# Substitutions in a minibinder for a FlgN family protein

The binder covers a helical surface of a FlgN family protein from Desulfovibrionaceae, where leucines, alanines and a tryptophan lie among charged and polar side chains. It is 67 residues long and meets this surface with helices 1 and 3.

Target sequence: MTTDSLALLDEALSLGERELGALAAGDVDAADLTAAERERLLHQAWERRAPETLDALRDRLVRLQCLQGKLTEEARRLHTQLRSQLQDNKREVRRLRGYGRAAQLTGAPVTLGHLG

Starting binder: SKKLFLRMLKIFASIIKKIAKDSPGASKAKAILKKMEDILSKPEDEIDEDEVIEVSKEVIKVLIESV

Predicted starting complex, target first:
């Protein structure tokens, strides 16, 4: 039983859309697992490419190029968000270290409702 | 963190290696492979994500041209 290269690429494109959704949700582990599956499909599709399907193959690769652009944009947004959170945490740690010898309230959740 | 960007390069690594070997005149495949390997050999904190994104775009362009 042989799955042709176009069917493999269509599945890889579908996995890429799922990967994009995982990135948008911030689920790095799901995105990585989905990318690993997409990697295997891409390798198999390239191995099984046939001369009579090259135009259709090229069309799928152009669609994959567009999808790759969306994936890199989401990855950049997520990475920027995480880097910004790390910078904010460093500033909060420095402030807390300045207050570290003064006893701080611990364990109490903070409900945001200032003067309200 | 930068694992996502490294994965984006790694997906195509073996395909690009094959294009570079199977097409002696495929200088673009050889050039992009060298860039990919240089990036992948760096410690994670030395990797420039903008460079990874640009190389990732070129990798797929090489695939399309190699069909």
């Amino acid at each position: 039983m042989t799955t042709d290269s176009l069917a493999l690429l269509d599945e890889a494109l579908s996995l890429g859309e799922r990967e994009l959704g995982a990135l948008a949700a911030g689920d790095v582990d799901a995105a990585d697992l989905t990318a690993a599956e997409r990697e295997r499909l891409l390798h198999q599709a390239w191995e099984r490419r046939a001369p009579e399907t090259l135009d259709a193959l090229r069309d799928r690769l152009v669609r994959l190029q567009c999808l790759q652009g969306k994936l890199t944009e989401e990855a950049r947004r997520l990475h920027t968000q995480l880097r910004s959170q790390l910078q904010d945490n460093k500033r909060e740690v420095r402030r807390l270290r300045g207050y570290g010898r003064a006893a701080q309230l611990t364990g109490a959740p903070v409900t945001l409702g200032h003067l309200g | 963190s930068k694992k996502l960007f490294l994965r984006m390069l790694k997906i195509f690594a073996s395909i690009i290696k094959k294009i570079a070997k199977d097409s002696p005149g495929a200088s673009k495949a050889k050039a992009i492979l060298k860039k990919m390997e240089d990036i992948l050999s760096k410690p994670e904190d030395e990797i420039d994500e903008d460079e990874v994104i640009e190389v990732s775009k070129e990798v797929i362009k090489v695939l399309i041209e190699s069909v």

Every structure and binding outcome here is a prediction, and nothing is measured. Each round is compared with the baseline, the best design so far, and its substitutions carry forward only where stated.

## p.Ile11Phe + p.Lys61Met + p.Ile64Val

What does p.Ile11Phe + p.Lys61Met + p.Ile64Val do to the starting design?

The variant is predicted to bind much more weakly and cannot be placed reliably. In the baseline, Ile11 meets target Glu39, Lys61 grazes target Gln65, and Ile64 rests against target Leu61, Val62 and Gln65. Crowding by the new ring is plausible, but no substitution is isolated.

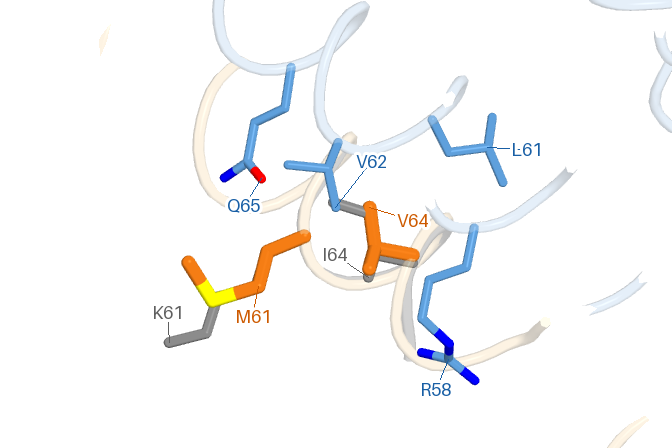
p.Ile64Val and p.Lys61Met, with old side chains gray, new ones orange, and target Arg58, Leu61, Val62 and Gln65 blue. In every panel, a dashed line is a polar contact in that particular model; the text goes by what most predictions agree on, which may be fewer bonds.

## p.Ile11Val

How does p.Ile11Val, in helix 1, fare?

Predicted binding is essentially unchanged. Valine is one carbon smaller yet still reaches target Glu39, so that carbon seems dispensable. The baseline stays.

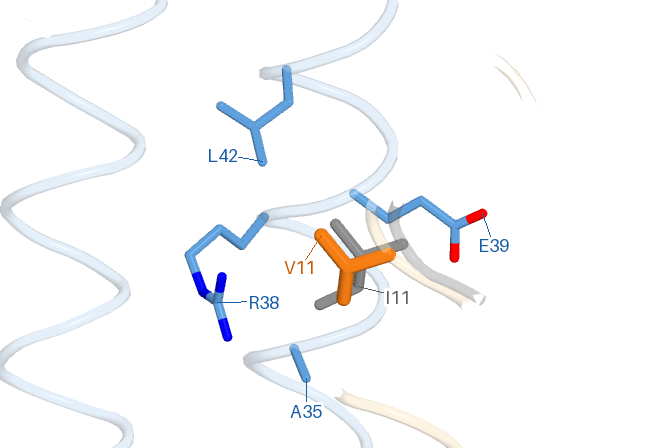
p.Ile11Val beside target Ala35, Arg38, Glu39 and Leu42.

## p.Ser14Met + p.Ile53Gly

What follows from p.Ser14Met + p.Ile53Gly?

The pair is predicted to destabilize the complex. Met14 loses serine's faint contact with target His43, and Gly53 hardly reaches target Thr72, where isoleucine packs. The binder shifts, moving its Leu4 from target Leu23 and Val28 to Asp32. Glycine may also loosen helix 3, though either change could be responsible.

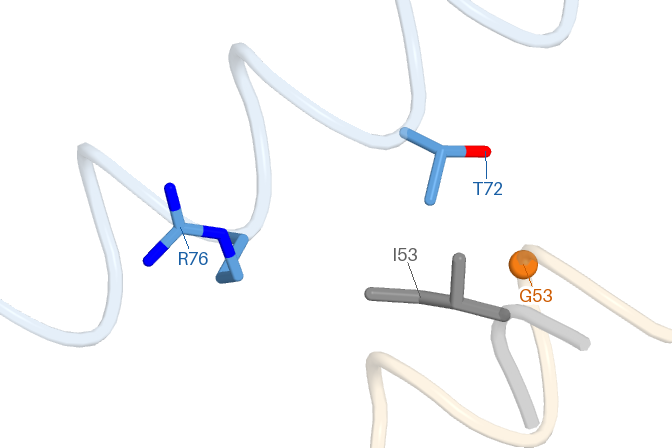
p.Ile53Gly beside target Thr72 and Arg76.

## p.Val67Gln

What is the effect of p.Val67Gln, at the binder's C-terminus?

Much weaker binding is predicted, with no dependable placement. Val67 nestles among target Trp46, Leu54, Leu57 and Arg58, a largely hydrophobic patch that probably offers a polar amide little in return for shedding water.

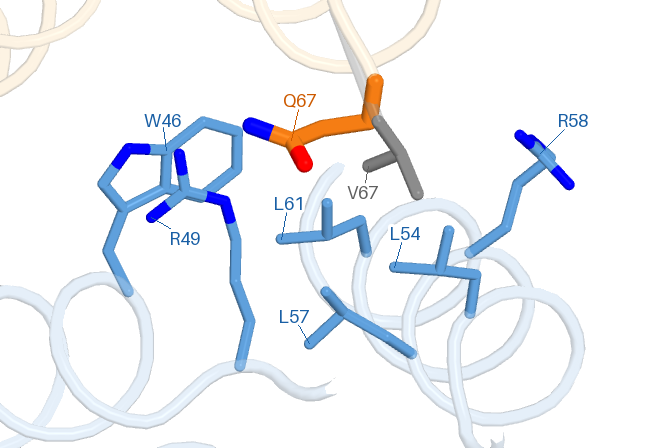
p.Val67Gln overlaid on the baseline pose, near target Trp46, Leu54, Leu57 and Arg58.

## p.Ile11Val + p.Leu40Phe

How does p.Ile11Val + p.Leu40Phe compare?

It is predicted to bind more tightly and becomes the baseline. Val11 keeps the contact with target Glu39, and binder Met8 gains target Ala75. Position 40, in helix 2, has no lasting target contact before or after. Since valine alone is neutral, Phe40 probably contributes, perhaps through the binder's own packing.

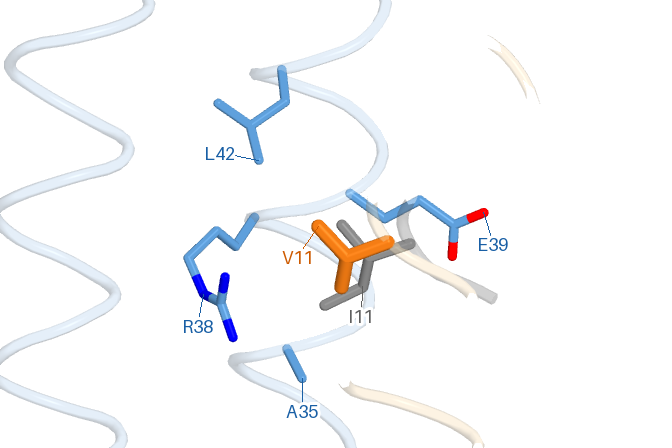
p.Ile11Val with target Ala35, Arg38, Glu39 and Leu42.

## p.Ile19Phe

What happens with p.Ile19Phe in helix 1?

It is predicted to destabilize the complex severely, leaving the binder's position uncertain. Ile19 lies against target Trp46. Phenylalanine is also hydrophobic, so its larger, rigid shape is the likely problem.

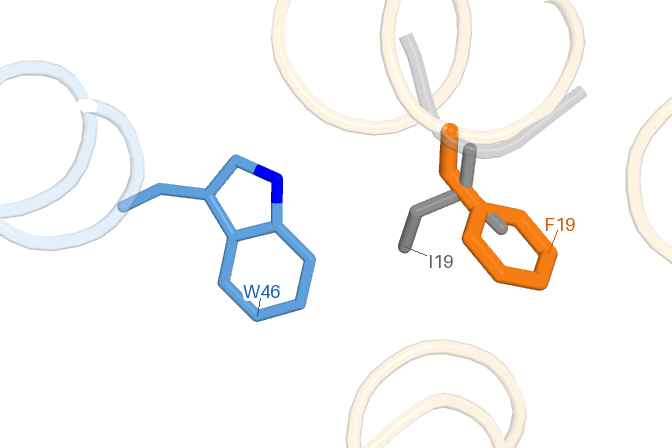
p.Ile19Phe beside target Trp46.

## p.Arg7Phe

How does the complex respond to p.Arg7Phe?

The design is predicted to bind far more weakly. Arg7, in helix 1, forms salt bridges with target Asp32 and Glu39 and lies across Ala35 and Ala36. Phenylalanine only brushes Ala35, and losing the charge pairing probably explains the cost.

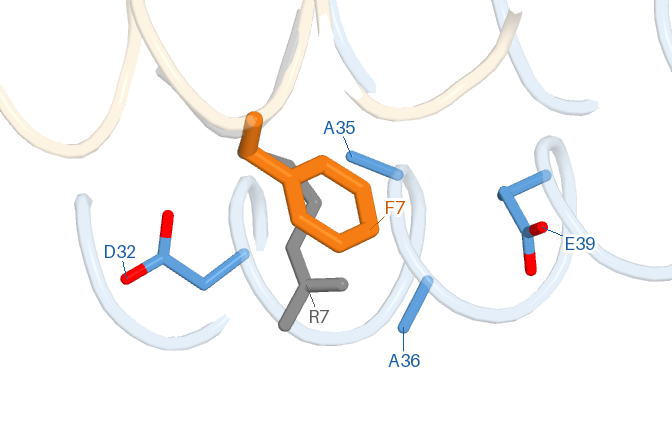
p.Arg7Phe beside target Asp32, Ala35, Ala36 and Glu39.

## p.Met8Asn + p.Ser66Ala

What comes of p.Met8Asn + p.Ser66Ala?

Together they are predicted to destabilize the complex greatly. Met8 packs against target Leu71, Thr72 and Ala75, whereas Asn8 loses the latter two and hydrogen-bonds to target Gln68 and the Leu71 backbone. Ala66 meets target Trp46 more fully than serine does. The new bonds may not repay the lost packing, but the substitutions are not separated.

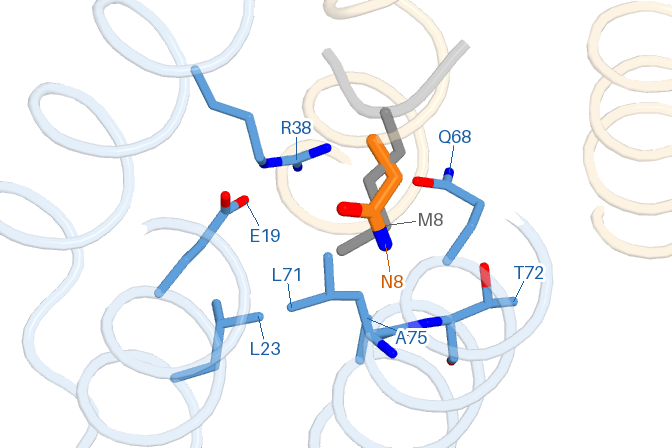
p.Met8Asn near target Gln68, Leu71, Thr72 and Ala75.

## p.Lys10Tyr

Where does p.Lys10Tyr, in helix 1, leave the design?

It is predicted to bind more weakly. Both side chains merely graze target Glu39, and binder Arg7 loses its contact with target Ala36. Removing a positive charge near an acidic surface may be the reason.

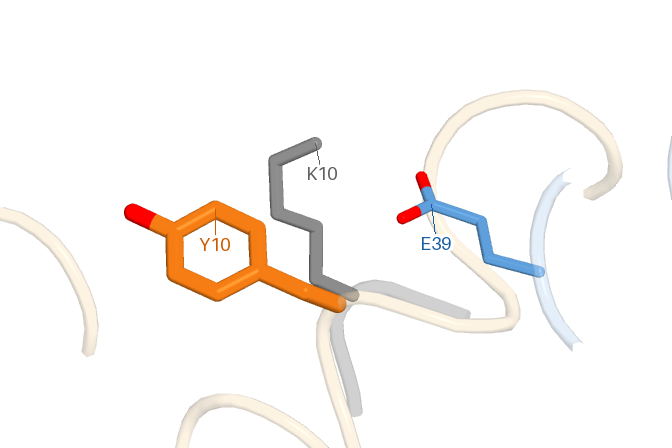
p.Lys10Tyr beside target Glu39.

## p.Phe5Ile + p.Ser56Asp + p.Ile64Leu

What does p.Phe5Ile + p.Ser56Asp + p.Ile64Leu bring?

Predicted binding is much weaker. Ile5 keeps target Ala75 and Arg76 but loses His79. Leu64 keeps target Leu61, trades packing against Arg58 for a backbone hydrogen bond, and loses Val62 and Gln65. Asp56 turns a faint contact with target Gln68 into a hydrogen bond, apparently too little to offset the thinner packing.

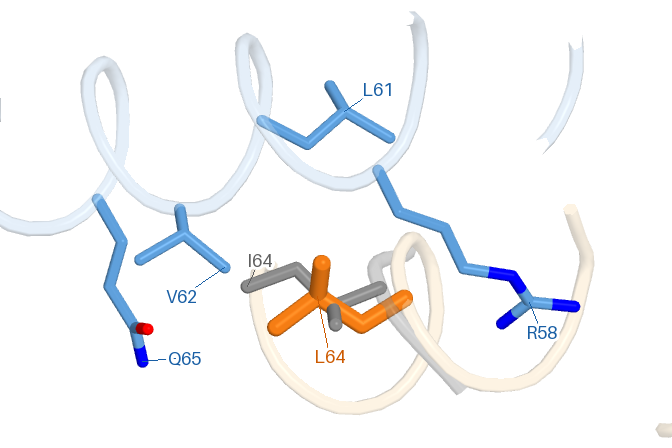
p.Ile64Leu beside target Arg58, Leu61, Val62 and Gln65.

## p.Ser1Asn

How does p.Ser1Asn, at the N-terminus, turn out?

The variant is predicted to bind more weakly. Either residue only skims target His79, so the contacts do not explain this.

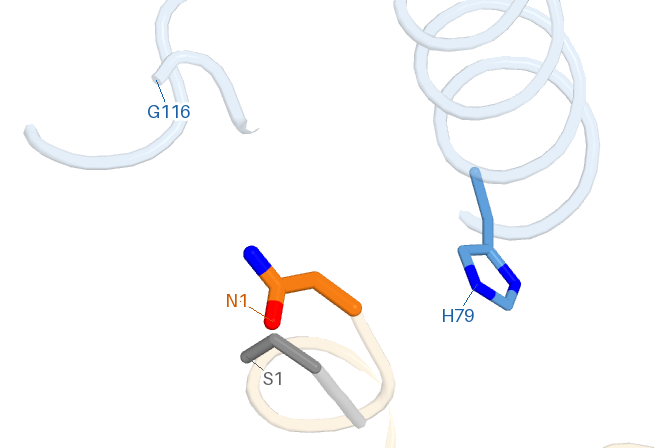
p.Ser1Asn beside target His79 and Gly116.

## p.Phe12Ile + p.Ser14His + p.Lys61Tyr

What results from p.Phe12Ile + p.Ser14His + p.Lys61Tyr?

The combination is predicted to destabilize the complex sharply, and no trustworthy pose emerges. Baseline Phe12 rests on target Leu42, while Ser14 and Lys61 scarcely reach target His43 and Gln65. Losing the ring at 12 or adding bulk at the other positions could be to blame.

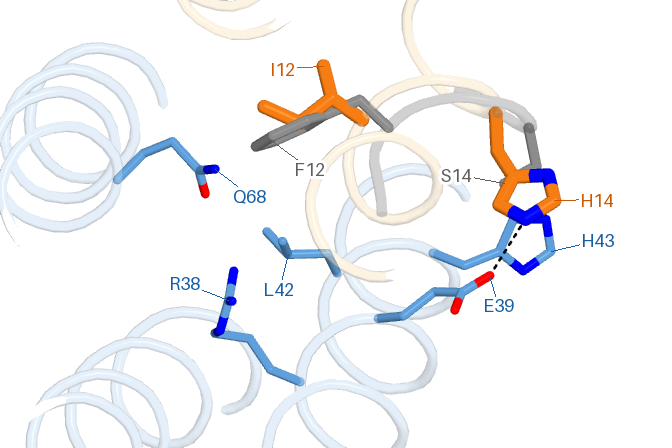
p.Ser14His and p.Phe12Ile near target Glu39, Leu42, His43 and Gln68.

## p.Ile15Val

What does p.Ile15Val do in helix 1?

It is predicted to stabilize the complex and joins the baseline. Valine keeps target Leu42 and Trp46 while releasing His43, and binder Val11 gains target Arg38. The smaller side chain may let the helix settle better.

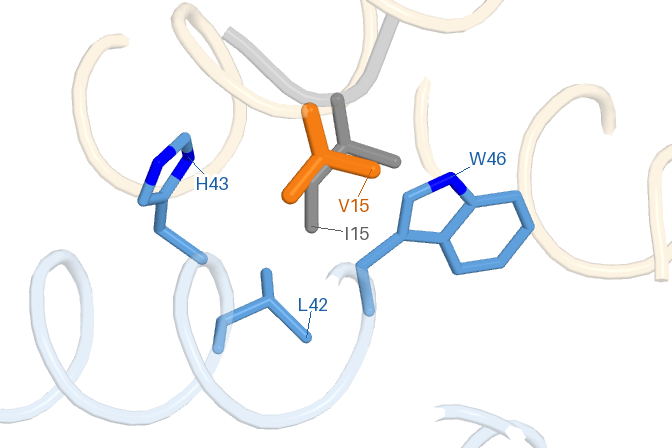
p.Ile15Val beside target Leu42, His43 and Trp46.

## p.Leu4Val

And p.Leu4Val, in the same helix?

Predicted binding holds about level, so Leu4 stays. Leucine packs against target Leu23 and Val28, while valine only brushes these and Ala75. Close packing here seems to matter little.

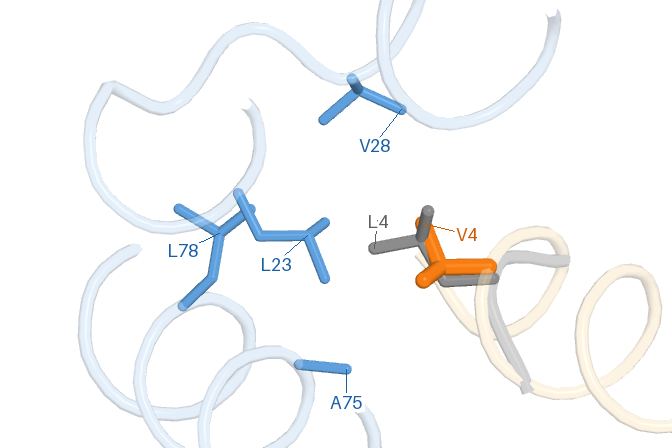
p.Leu4Val beside target Leu23, Val28, Ala75 and Leu78.

## p.Leu63Ile

How does p.Leu63Ile, in helix 3, compare?

This design is predicted to bind more tightly and is the new baseline. Isoleucine retains target Trp46 and Leu61 but gives up Leu42, and binder Met8 gains a backbone hydrogen bond to target Gln68. The two side chains are isomers, so shape is the likely cause.

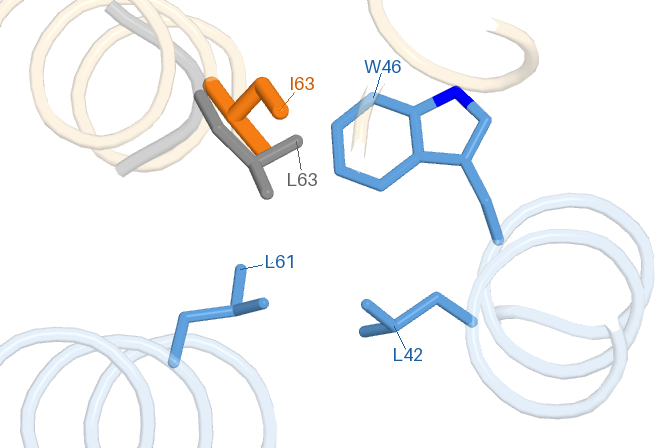
p.Leu63Ile beside target Leu42, Trp46 and Leu61.

## p.Met8Gln

What happens with p.Met8Gln?

Predicted stability is about the same, and Met8 remains. Glutamine preserves packing against target Leu71 and hydrogen-bonds to its backbone, as well as to target Gln68 and Thr72. A polar residue can evidently fit here, perhaps when it has methionine's reach.

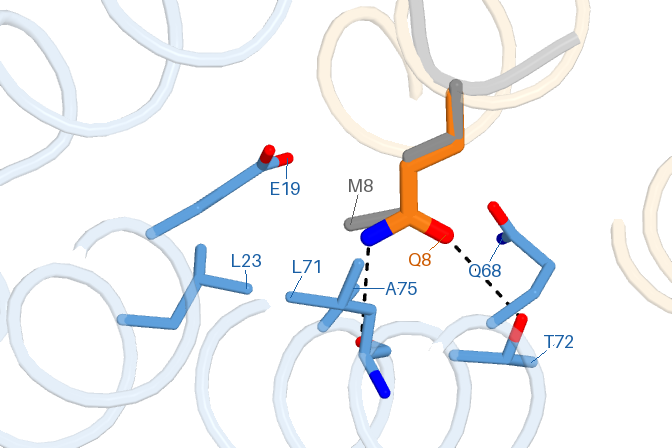
p.Met8Gln near target Gln68, Leu71, Thr72 and Ala75.

## p.Phe12Tyr + p.Ser66Ala

How does p.Phe12Tyr + p.Ser66Ala fare?

No clear change in binding is predicted, and neither is kept. Either ring at 12 rests on target Leu42, and either residue at 66 grazes target Trp46. Binder Met8 loses its backbone hydrogen bond to target Gln68 without evident net cost.

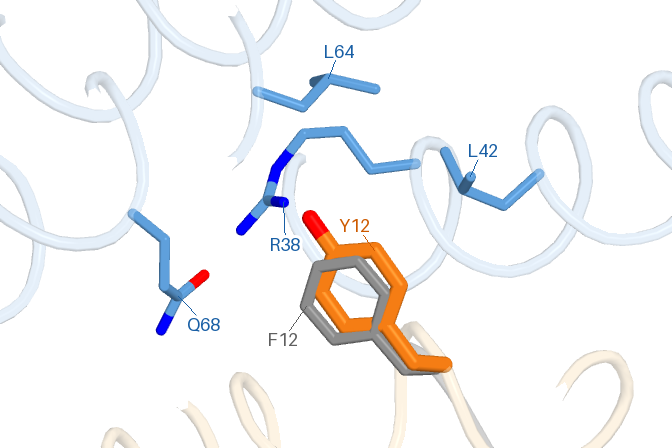
p.Phe12Tyr beside target Arg38, Leu42, Leu64 and Gln68.

## p.Phe12Tyr + p.Ser14Pro + p.Val59Ala

What follows from p.Phe12Tyr + p.Ser14Pro + p.Val59Ala?

The set is predicted to stabilize the complex, and all three enter the baseline. Tyr12 keeps target Leu42 and now hydrogen-bonds to Gln68. Pro14 gives up serine's hydrogen bond to target His43 but packs against it and Glu39, although proline often strains helices. Position 59 stays clear of the target. Tyr12 brings no gain alongside Ala66, so its new partners probably matter, but none can be credited alone.

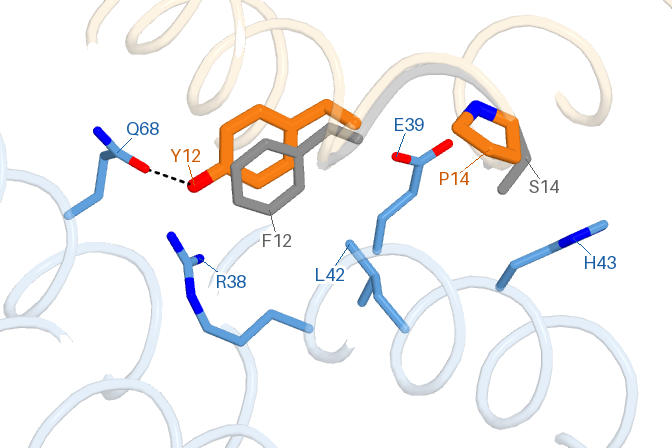
p.Phe12Tyr and p.Ser14Pro near target Glu39, Leu42, His43 and Gln68.

## p.Val15Met + p.Glu49Lys + p.Val67Trp

What is the effect of p.Val15Met + p.Glu49Lys + p.Val67Trp?

The variant is predicted to bind far more weakly. Met15 retains target Leu42 and Trp46, but Lys49 loses glutamate's hydrogen bond to target His79. Trp67 keeps target Trp46 while exchanging Leu54, Leu57 and Arg58 for Leu9, Ala45, Arg49 and Leu61. Added bulk, charge reversal or both may be responsible.

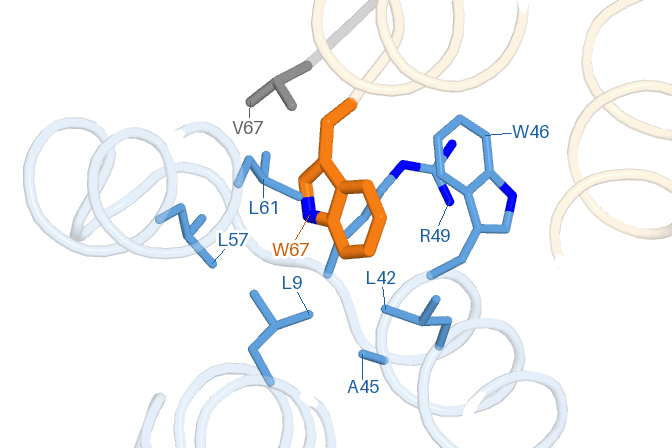
p.Val67Trp near target Leu9, Ala45, Trp46, Arg49 and Leu61.

## The resulting design and what the target wants

The best design carries p.Ile11Val + p.Phe12Tyr + p.Ser14Pro + p.Ile15Val + p.Leu40Phe + p.Val59Ala + p.Leu63Ile. It is predicted to bind much more tightly than the start, with a confidently modelled interface.

Final binder: SKKLFLRMLKVYAPVIKKIAKDSPGASKAKAILKKMEDIFSKPEDEIDEDEVIEVSKEAIKVIIESV

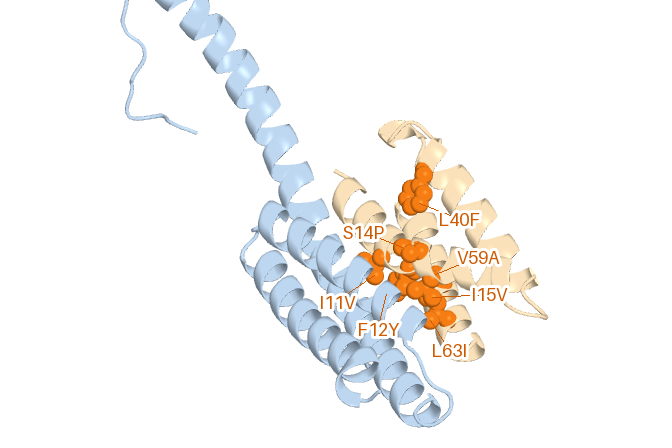
The whole final complex, with the target pale blue, the binder pale orange and side chains that differ from the start as orange spheres.

The predictions favor compact, branched hydrophobic side chains around target Trp46, supplied by binder Val15, Ile19, Ile63 and Val67, with Ile64 nearby on target Leu61 and Val62. Along helix 1, they favor Arg7 facing target Asp32 and Glu39, valine or isoleucine at 11, a long flexible residue at 8 against target Leu71, and an aromatic ring at 12 against target Leu42. Binder Phe5, Glu49 and Ile53 cover the stretch from target Thr72 to His79, though they are tested only in combinations.

The predictions disfavor phenylalanine at binder position 7 or 19, glutamine at 67 and, less strongly, tyrosine at 10 or asparagine at 1. Combinations that add bulk at 11 or 67 also fare badly. Overall, modelled binding seems to reward a close fit in shape and charge more than larger side chains or extra hydrogen bonds.